# A minibinder against Citreimonas salinaria DNA ligase

The target is the ATP-dependent DNA ligase of Citreimonas salinaria, or possibly one domain of it, and the binder has 87 residues.

Target sequence: MAKSLALTYQPGKRAMLKYKVWKTADCVLGGIYHKKGTRSLDFLLLGLYDGEGLLHYVGRARIPTGGEAMGGILEQLAGEGGFTGRRPGSKDRWSGAERDYVPLRPLIVAEVSTELVSADFMRHGARVLRIRQDKNPDDCSIDQIR

Starting binder: MSEEKKEVIELIRKVNEEVEREGKGKYEPSYLKIGDYMYAVAPIFFENEEGERFQLMLLLVKKNGEVLAVRAADTLEEMIEELLKLN

This is the structural model for those sequences.
């Protein structure tokens, strides 16, 4: 797990025992949520592959300021793909129904940061740091958060 | 250089200039269709918690209606390099 570069650039904010450490991971964009009733992006849904090649939903990131411009490109990837392992859940797990999300073909890798991971899930969400042009989506392993 | 790639490069430059002038991206990409290919270019700005802005450009290429490639670049020069790698 890598320490956030933002923390290293702010030495004056570093407290001796209160240093904030973020985990980073290169995740595939496996889906999106729109804001209710609109085409506006709300969340990017993050995926990582297990050793069997299943793409697991591992967290979500709110669209950063300016990130709405991805919308048209993401529409070109929408409707196919999505998570093949753990999926975004409904509030009622016994129904087996997933929440309505738009699956994406898993072709875009985002480097994200997050504060807390447990049970292979980013409990406090994640923040997009950049889109990774140099990473193969198939190489985005769940081992990054384990 | 091929005339097709010169047209796509000009589109990339034009879109980058518009975004730099306006300071924001657009929801709809800029499109260029050449023969069996369709190119979509979307320059995007992200801002991290430190207030730093990164210009990000996405290029999507379709051939005969199928997505052939999606490329991202942090700079105009990198996007042109990514385009030139596509055959």
């Amino acid at each position: 797990m890598a320490k956030s570069l933002a923390l290293t650039y702010q030495p004056g904010k570093r407290a001796m025992l209160k240093y904030k450490v973020w985990k980073t991971a290169d995740c595939v964009l496996g889906g999106i949520y729109h804001k209710k009733g609109t085409r506006s992006l709300d969340f990017l849904l993050l995926g990582l592959y297990d050793g069997e090649g299943l793409l697991h939903y591992v967290g979500r990131a709110r669209i950063p300021t300016g990130g709405e411009a991805m919308g048209g490109i993401l529409e070109q990837l929408a409707g196919e793909g999505g998570f093949t392992g753990r999926r975004p859940g409904s509030k009622d797990r016994w129904s087996g129904a997933e929440r309505d999300y738009v699956p994406l073909r898993p072709l875009i890798v985002a480097e994200v940061s997050t504060e807390l991971v447990s049970a292979d899930f980013m409990r406090h969400g994640a923040r997009v740091l950049r889109i990774r042009q140099d990473k193969n989506p198939d190489d985005c392993s769940i081992d990054q958060i384990r | 250089m091929s005339e097709e790639k010169k047209e796509v490069i000009e589109l990339i430059r034009k879109v980058n200039e518009e975004v730099e002038r306006e300071g924001k991206g657009k929801y709809e990409p800029s499109y260029l269709k050449i023969g069996d290919y369709m190119y979509a270019v979307a320059p995007i700005f992200f801002e991290n918690e430190e207030g730093e802005r990164f210009q990000l450009m996405l290029l999507l290429v379709k051939k005969n209606g199928e997505v052939l490639a999606v490329r991202a670049a942090d700079t105009l020069e990198e996007m042109i390099e990514e385009l030139l790698k596509l055959n």

All structures here are models, and the effects on binding are computed estimates that no experiment has checked.

The starting binder lays its strands across a target helix and the neighboring target strands. Binder A42, I44, L58 and L60 cover target M70, I73, Q76 and L77 on the helix, with binder Y27 and P29 nearby. Binder F46, V70 and A72 meet the strands around target I108, V128 and I131. At the rim, binder E28 and D74 form salt bridges with target R39 and R130.

Each step mutates the reference, meaning the best design so far, and is compared with it. Mutations are always in the binder, and the reference changes only where I say so.

## The strands and the target helix

We begin with L58F/A72R. L58 rests on target M70 and I73, and A72 on target I131. The binder with this pair is predicted to bind far less avidly than the reference. It no longer settles into a credible pose. Both side chains grow at hydrophobic contacts, so I suspect crowding, though either mutation could be responsible.

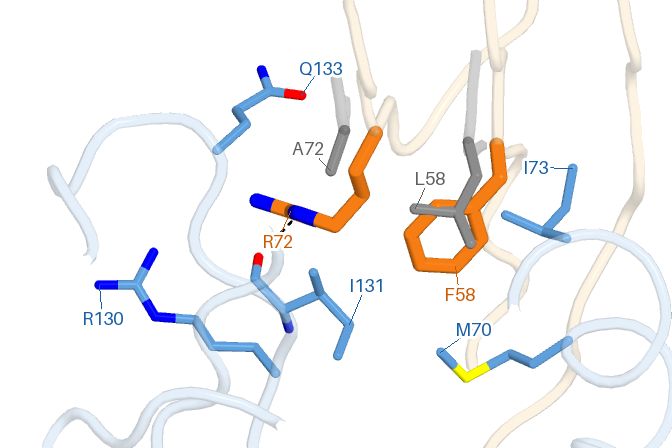
L58F/A72R near target M70, I73 and I131, with old side chains in gray, new ones in orange and target residues in blue. Only one of the repeated predictions is pictured each time, with dashes for its possible hydrogen bonds; the discussion ignores those that don't recur across predictions.

F54I changes a strand 3 residue with no stable hold on the target. For this binder, it is predicted to hinder binding. I54 makes no lasting contact either, but binder Y27 leaves target G71, G72 and E75 for E68. The effect looks indirect, perhaps through the binder's own packing.

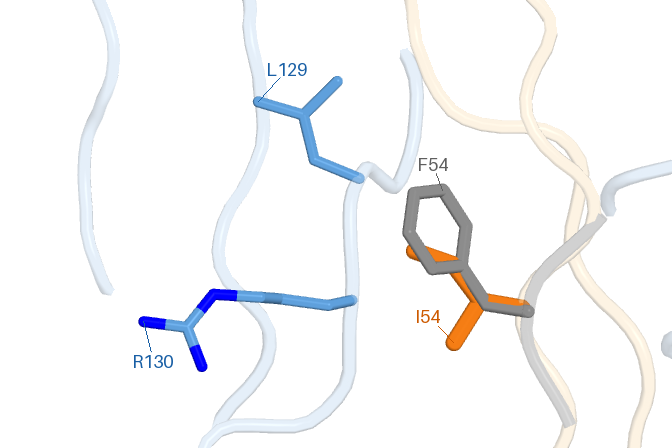
F54I beside target L129 and R130.

K62I replaces a lysine that lies against target Q76 and hydrogen-bonds to it. If it is introduced, binding is expected to weaken sharply. Isoleucine still touches Q76 but cannot make the bond, and binder Y27 loses its hydrogen bonds to target G72 and E75. In this pose, a polar partner probably suits Q76 better.

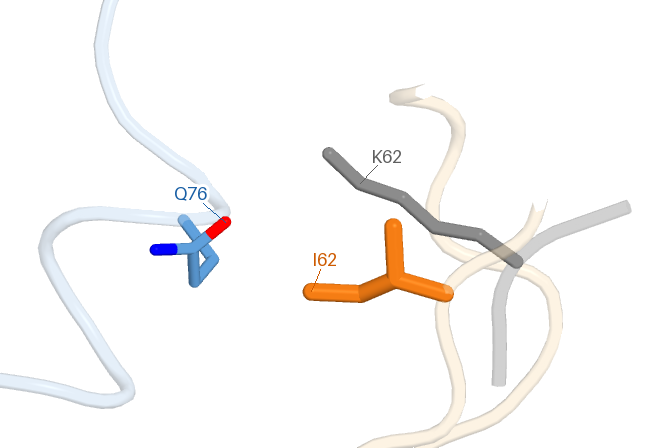
K62I next to target Q76.

A42S/F46E alters strand 2, where A42 touches target I73 and F46 sits among target P64, V128, R130 and I131. In the model, the pair seems to diminish affinity severely. No reliable pose emerges. Burying a carboxylate in a largely hydrophobic site would be costly, but the serine may contribute too.

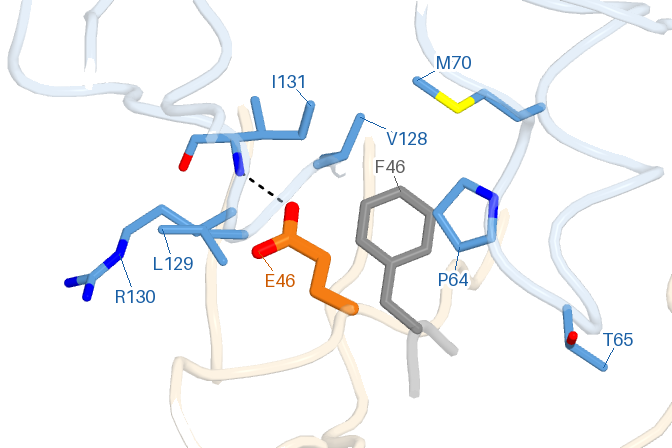
F46E among target P64, M70, V128, R130 and I131.

In I44N/N48D, I44 starts out against target M70, while the loop residue N48 has no persistent partner. This binder is expected to bind about as avidly as the reference, which stays in place. N44 still meets M70, D48 grazes target R127, and the pose slides so that binder Y27, P29 and A42 reach target A69. Both mutations may be harmless, or their effects may cancel.

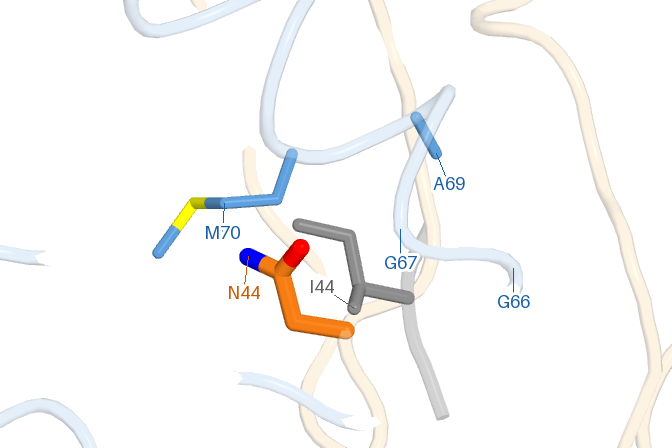
I44N near target G66, G67, A69 and M70.

## Behind the interface and along the target loop

K6E/L56A changes helix 1 and strand 3, at positions with no consistent target contact. The prediction is that it helps binding, and it becomes the reference. Neither new residue engages the target. Instead, binder K26 makes a backbone hydrogen bond with target A69, P29 touches A69, and Y27 moves toward target E68. The binder seems to seat differently, though I cannot assign that to either mutation.

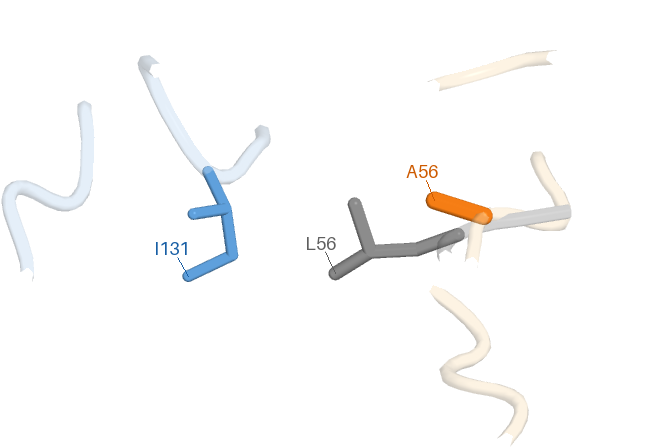
L56A with target I131.

K26D changes the residue whose backbone now bonds to target A69. With it, binding is predicted to weaken. D26 bonds to the backbone of target G66, and binder Y27 takes over the A69 bond while losing target E68. Placing an acid near E68 may be unfavorable.

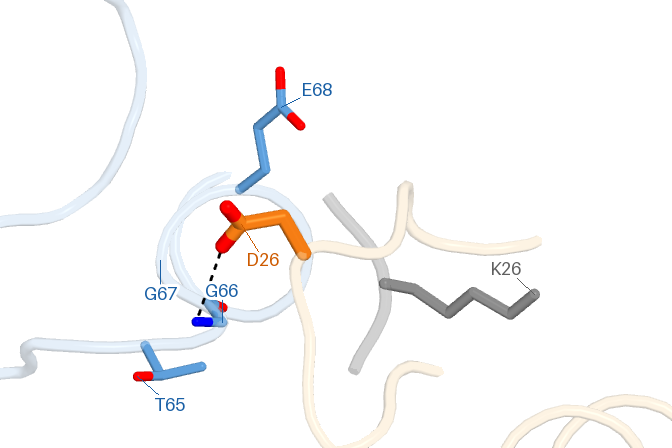
K26D near target T65, G66, G67 and E68, with the old binder laid onto the new pose.

Next is F45Y/R71K, where F45 lies on target G66 and R71 on target Q133. The pair appears to lower the computed affinity. Y45 only brushes target P64 and T65, and K71 lets go of Q133. Both substitutions are conservative, yet each loosens a contact, and either could explain the result.

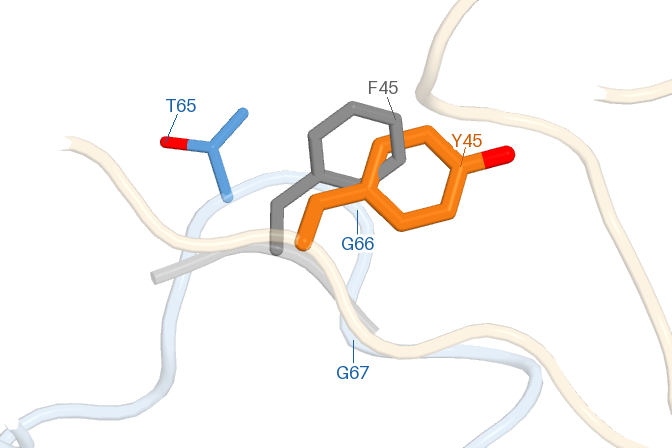
F45Y alongside target T65, G66 and G67.

A56F returns to position 56, where alanine has no regular target partner. The resulting binder is predicted to bind more avidly than the reference, and takes its place. F56 also stays off the target, but its neighbor Q55 now lies against target R130 and hydrogen-bonds to the backbone of target I131. The ring may help position strand 3. Bulk alone is an unlikely explanation, since the earlier gain came with leucine shrinking to alanine.

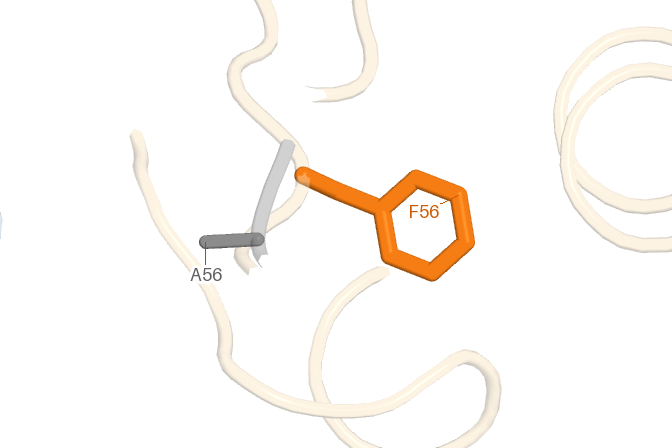
A56F, with no target residue close enough to be drawn.

## Around the target's 127–133 segment

D74N neutralizes an aspartate that has no dependable target contact in the current reference. The models suggest that it hinders binding. N74 gains hydrogen bonds to target Q133 and the I131 backbone, but the pose shifts and binder F46 loses target L129 and R130. The new bonds apparently do not repay that rearrangement.

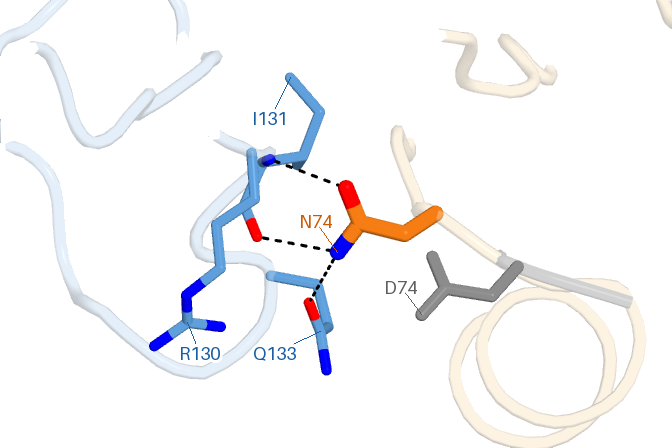
D74N near target R130, I131 and Q133.

A72Q lengthens a residue that sits against target I131 and makes a backbone hydrogen bond to target Q133. If glutamine goes in, the predicted binding falls steeply. Q72 touches both residues, but the bond disappears, as does binder E82's contact with Q133. A small side chain probably lets strand 4 approach more closely.

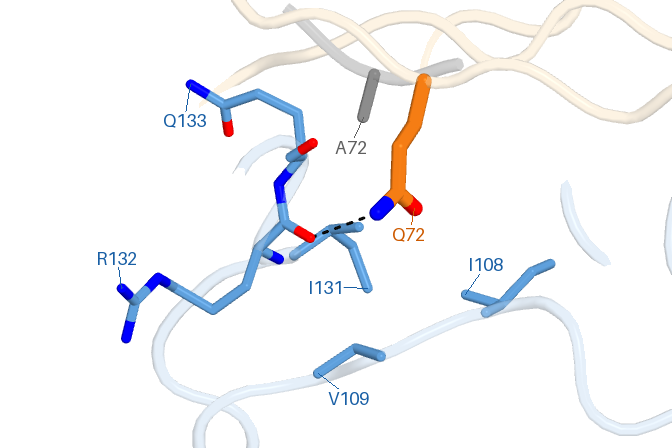
A72Q among target I108, I131, R132 and Q133.

N48D now comes alone, at an asparagine that only skims target R127 and L129. It seems to enhance the modeled affinity, and it is carried into the reference. D48 has no steady partner, so the contacts offer no explanation. Longer-range attraction to target R127 and R130 is plausible. The earlier neutral result included I44N and had a different background, so the two need not conflict.

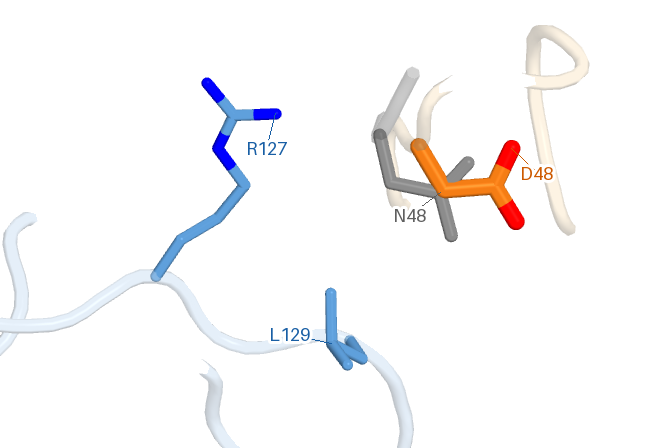
N48D near target R127 and L129.

F46I replaces the ring that now spans target M70 and V128 through I131. This binder is expected to bind less avidly than the reference. I46 keeps V128 through R130 and picks up target P64, but loses M70 and I131. Hydrophobicity alone seems insufficient, as the ring's reach ties the target's helix and strand together.

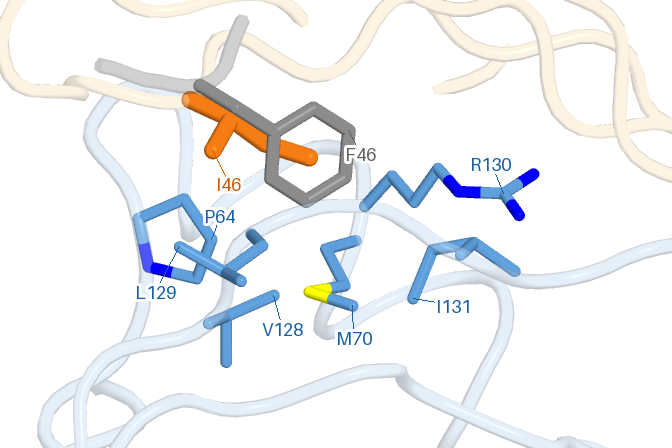
F46I among target P64, M70 and V128 through I131.

## Across strands 2, 3 and 4

In I44Q/R71S, I44 covers target A69 and M70, and R71 leans on target Q133. For this binder, the pair is predicted to hinder binding. Q44 bonds to the M70 backbone, while S71 hardly reaches Q133. The backbone bonds from binder F45 to target G66 and from binder A72 to Q133 both go, which may matter most. Polarity at 44 is not clearly to blame, given the neutral result with I44N/N48D.

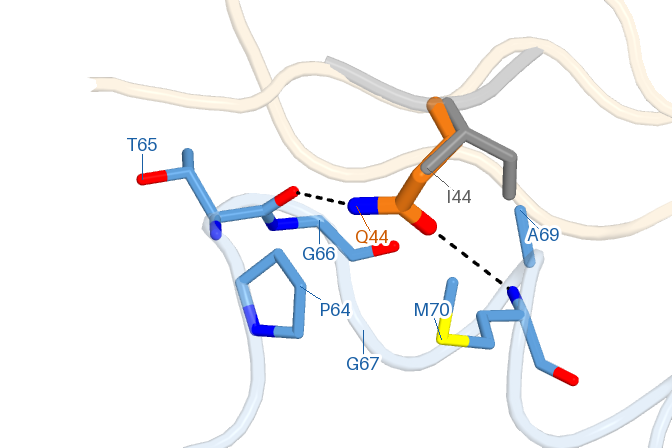
I44Q near target G66, A69 and M70.

K24T/R53N removes two positive charges. K24 touches target T65, and R53 lies against target R130 despite their like charges. If both mutations are made, binding is expected to weaken. T24 scarcely meets T65, N53 loses R130, and binder F45 loses its bond to target G66, although binder D74 regains its salt bridge with R130. The packing of the long side chains may be worth more than the relief from repulsion.

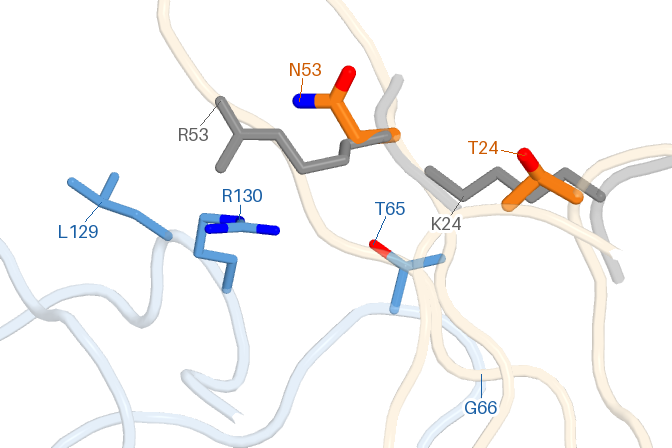
K24T/R53N near target T65, G66, L129 and R130.

F45S/Q55Y changes two residues that hydrogen-bond to the target backbone. F45 bonds to and covers target G66, while Q55 bonds to target I131 and packs against it and R130. The pair seems to cut predicted affinity drastically. S45 retains only a glancing contact, Y55 has no stable one, and the shifted pose takes binder F46 off target M70. Losing anchors on both sides of F46 is the likely cause, though their shares are unknown.

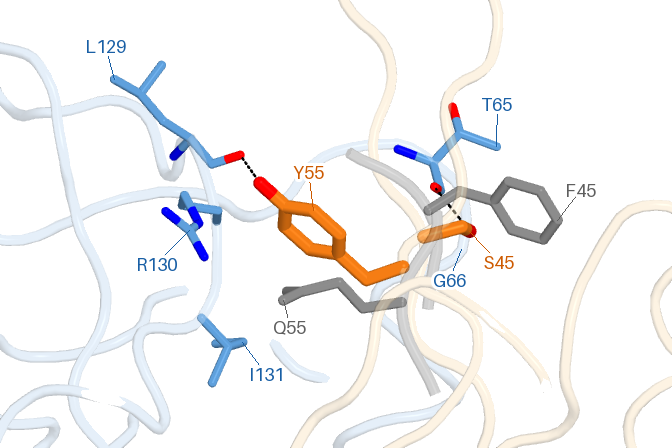
F45S/Q55Y near target T65, G66, R130 and I131.

I44L/A72Q combines a change at the target A69/M70 contact with one at the I131/Q133 contact. By prediction, this binder should bind less avidly than the reference. L44 adds target G67, and Q72 keeps I131 and this time the backbone bond to Q133. The contacts do not account for the decline, but the earlier result for A72Q alone makes glutamine the likelier cause.

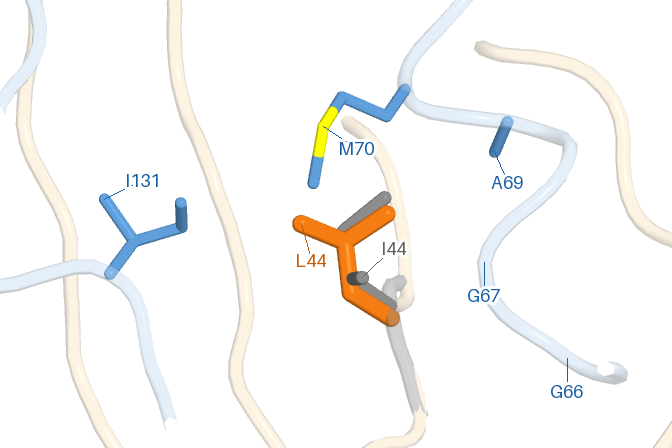
I44L near target G66, G67, A69 and M70.

## The loops at the rim

E66L replaces a glutamate that just reaches target R105. It is computed to be binding-neutral and is not kept. L66 makes no sustained contact, so the glutamate's brush with the arginine probably contributes little.

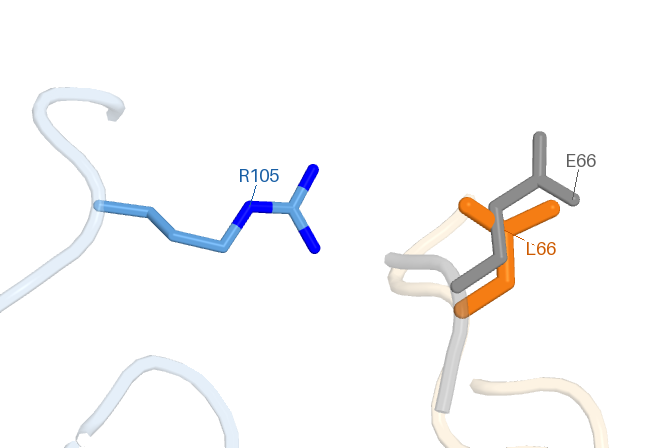
E66L beside target R105.

Y27F removes the hydroxyl from a residue whose backbone bonds to target A69. With this mutation, the models predict weaker binding. F27 preserves the bond, and binder L59 gains target L77, so the contacts leave the result unexplained. The hydroxyl may help the loop hold its shape or stay solvated.

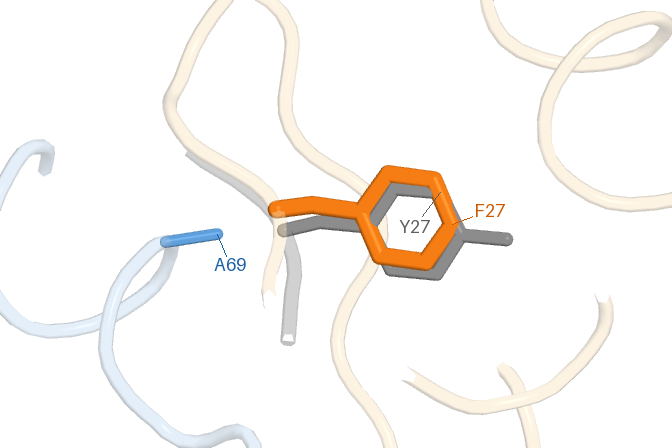
Y27F next to target A69.

## What this target wants from a binder

The best design carries K6E/N48D/L56F relative to the start. It has a confidently modeled interface and is predicted to bind far better, although none of the changed side chains holds a steady target contact.

Final binder: MSEEKEEVIELIRKVNEEVEREGKGKYEPSYLKIGDYMYAVAPIFFEDEEGERFQFMLLLVKKNGEVLAVRAADTLEEMIEELLKLN

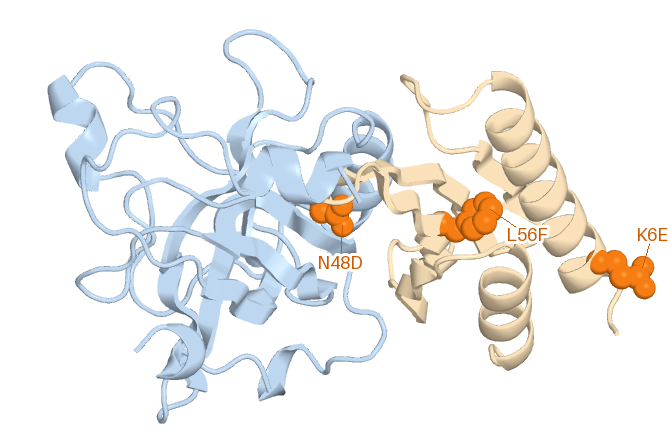
The final complex, with the target in pale blue, the binder in pale orange and side chains that differ from the start as orange spheres.

The predictions favor a hydrophobic center built on binder F46, whose aromatic ring bridges target M70 and the V128–I131 strand. In the final model, binder A42, I44 and L59 cover the target helix, while V67 and V70 supply nonpolar contacts to target L107 and I108. Position 72 does best as a small alanine against target I131.

Around that center, they favor keeping the hydrogen bonds from binder F45 to target G66, Y27 to target A69, Q55 to target I131 and A72 to target Q133. They also prefer tyrosine at binder position 27, lysine at 26 and 62, phenylalanine at 54 and 56, and aspartate at 48 and 74. The case for binder K24, F45, R53, Q55 and R71 rests on paired mutations and is less certain, while position 66 looks tolerant.

The models argue against long side chains at 72, a smaller or charged residue at 46, and new polar contacts that come at the expense of the existing pose.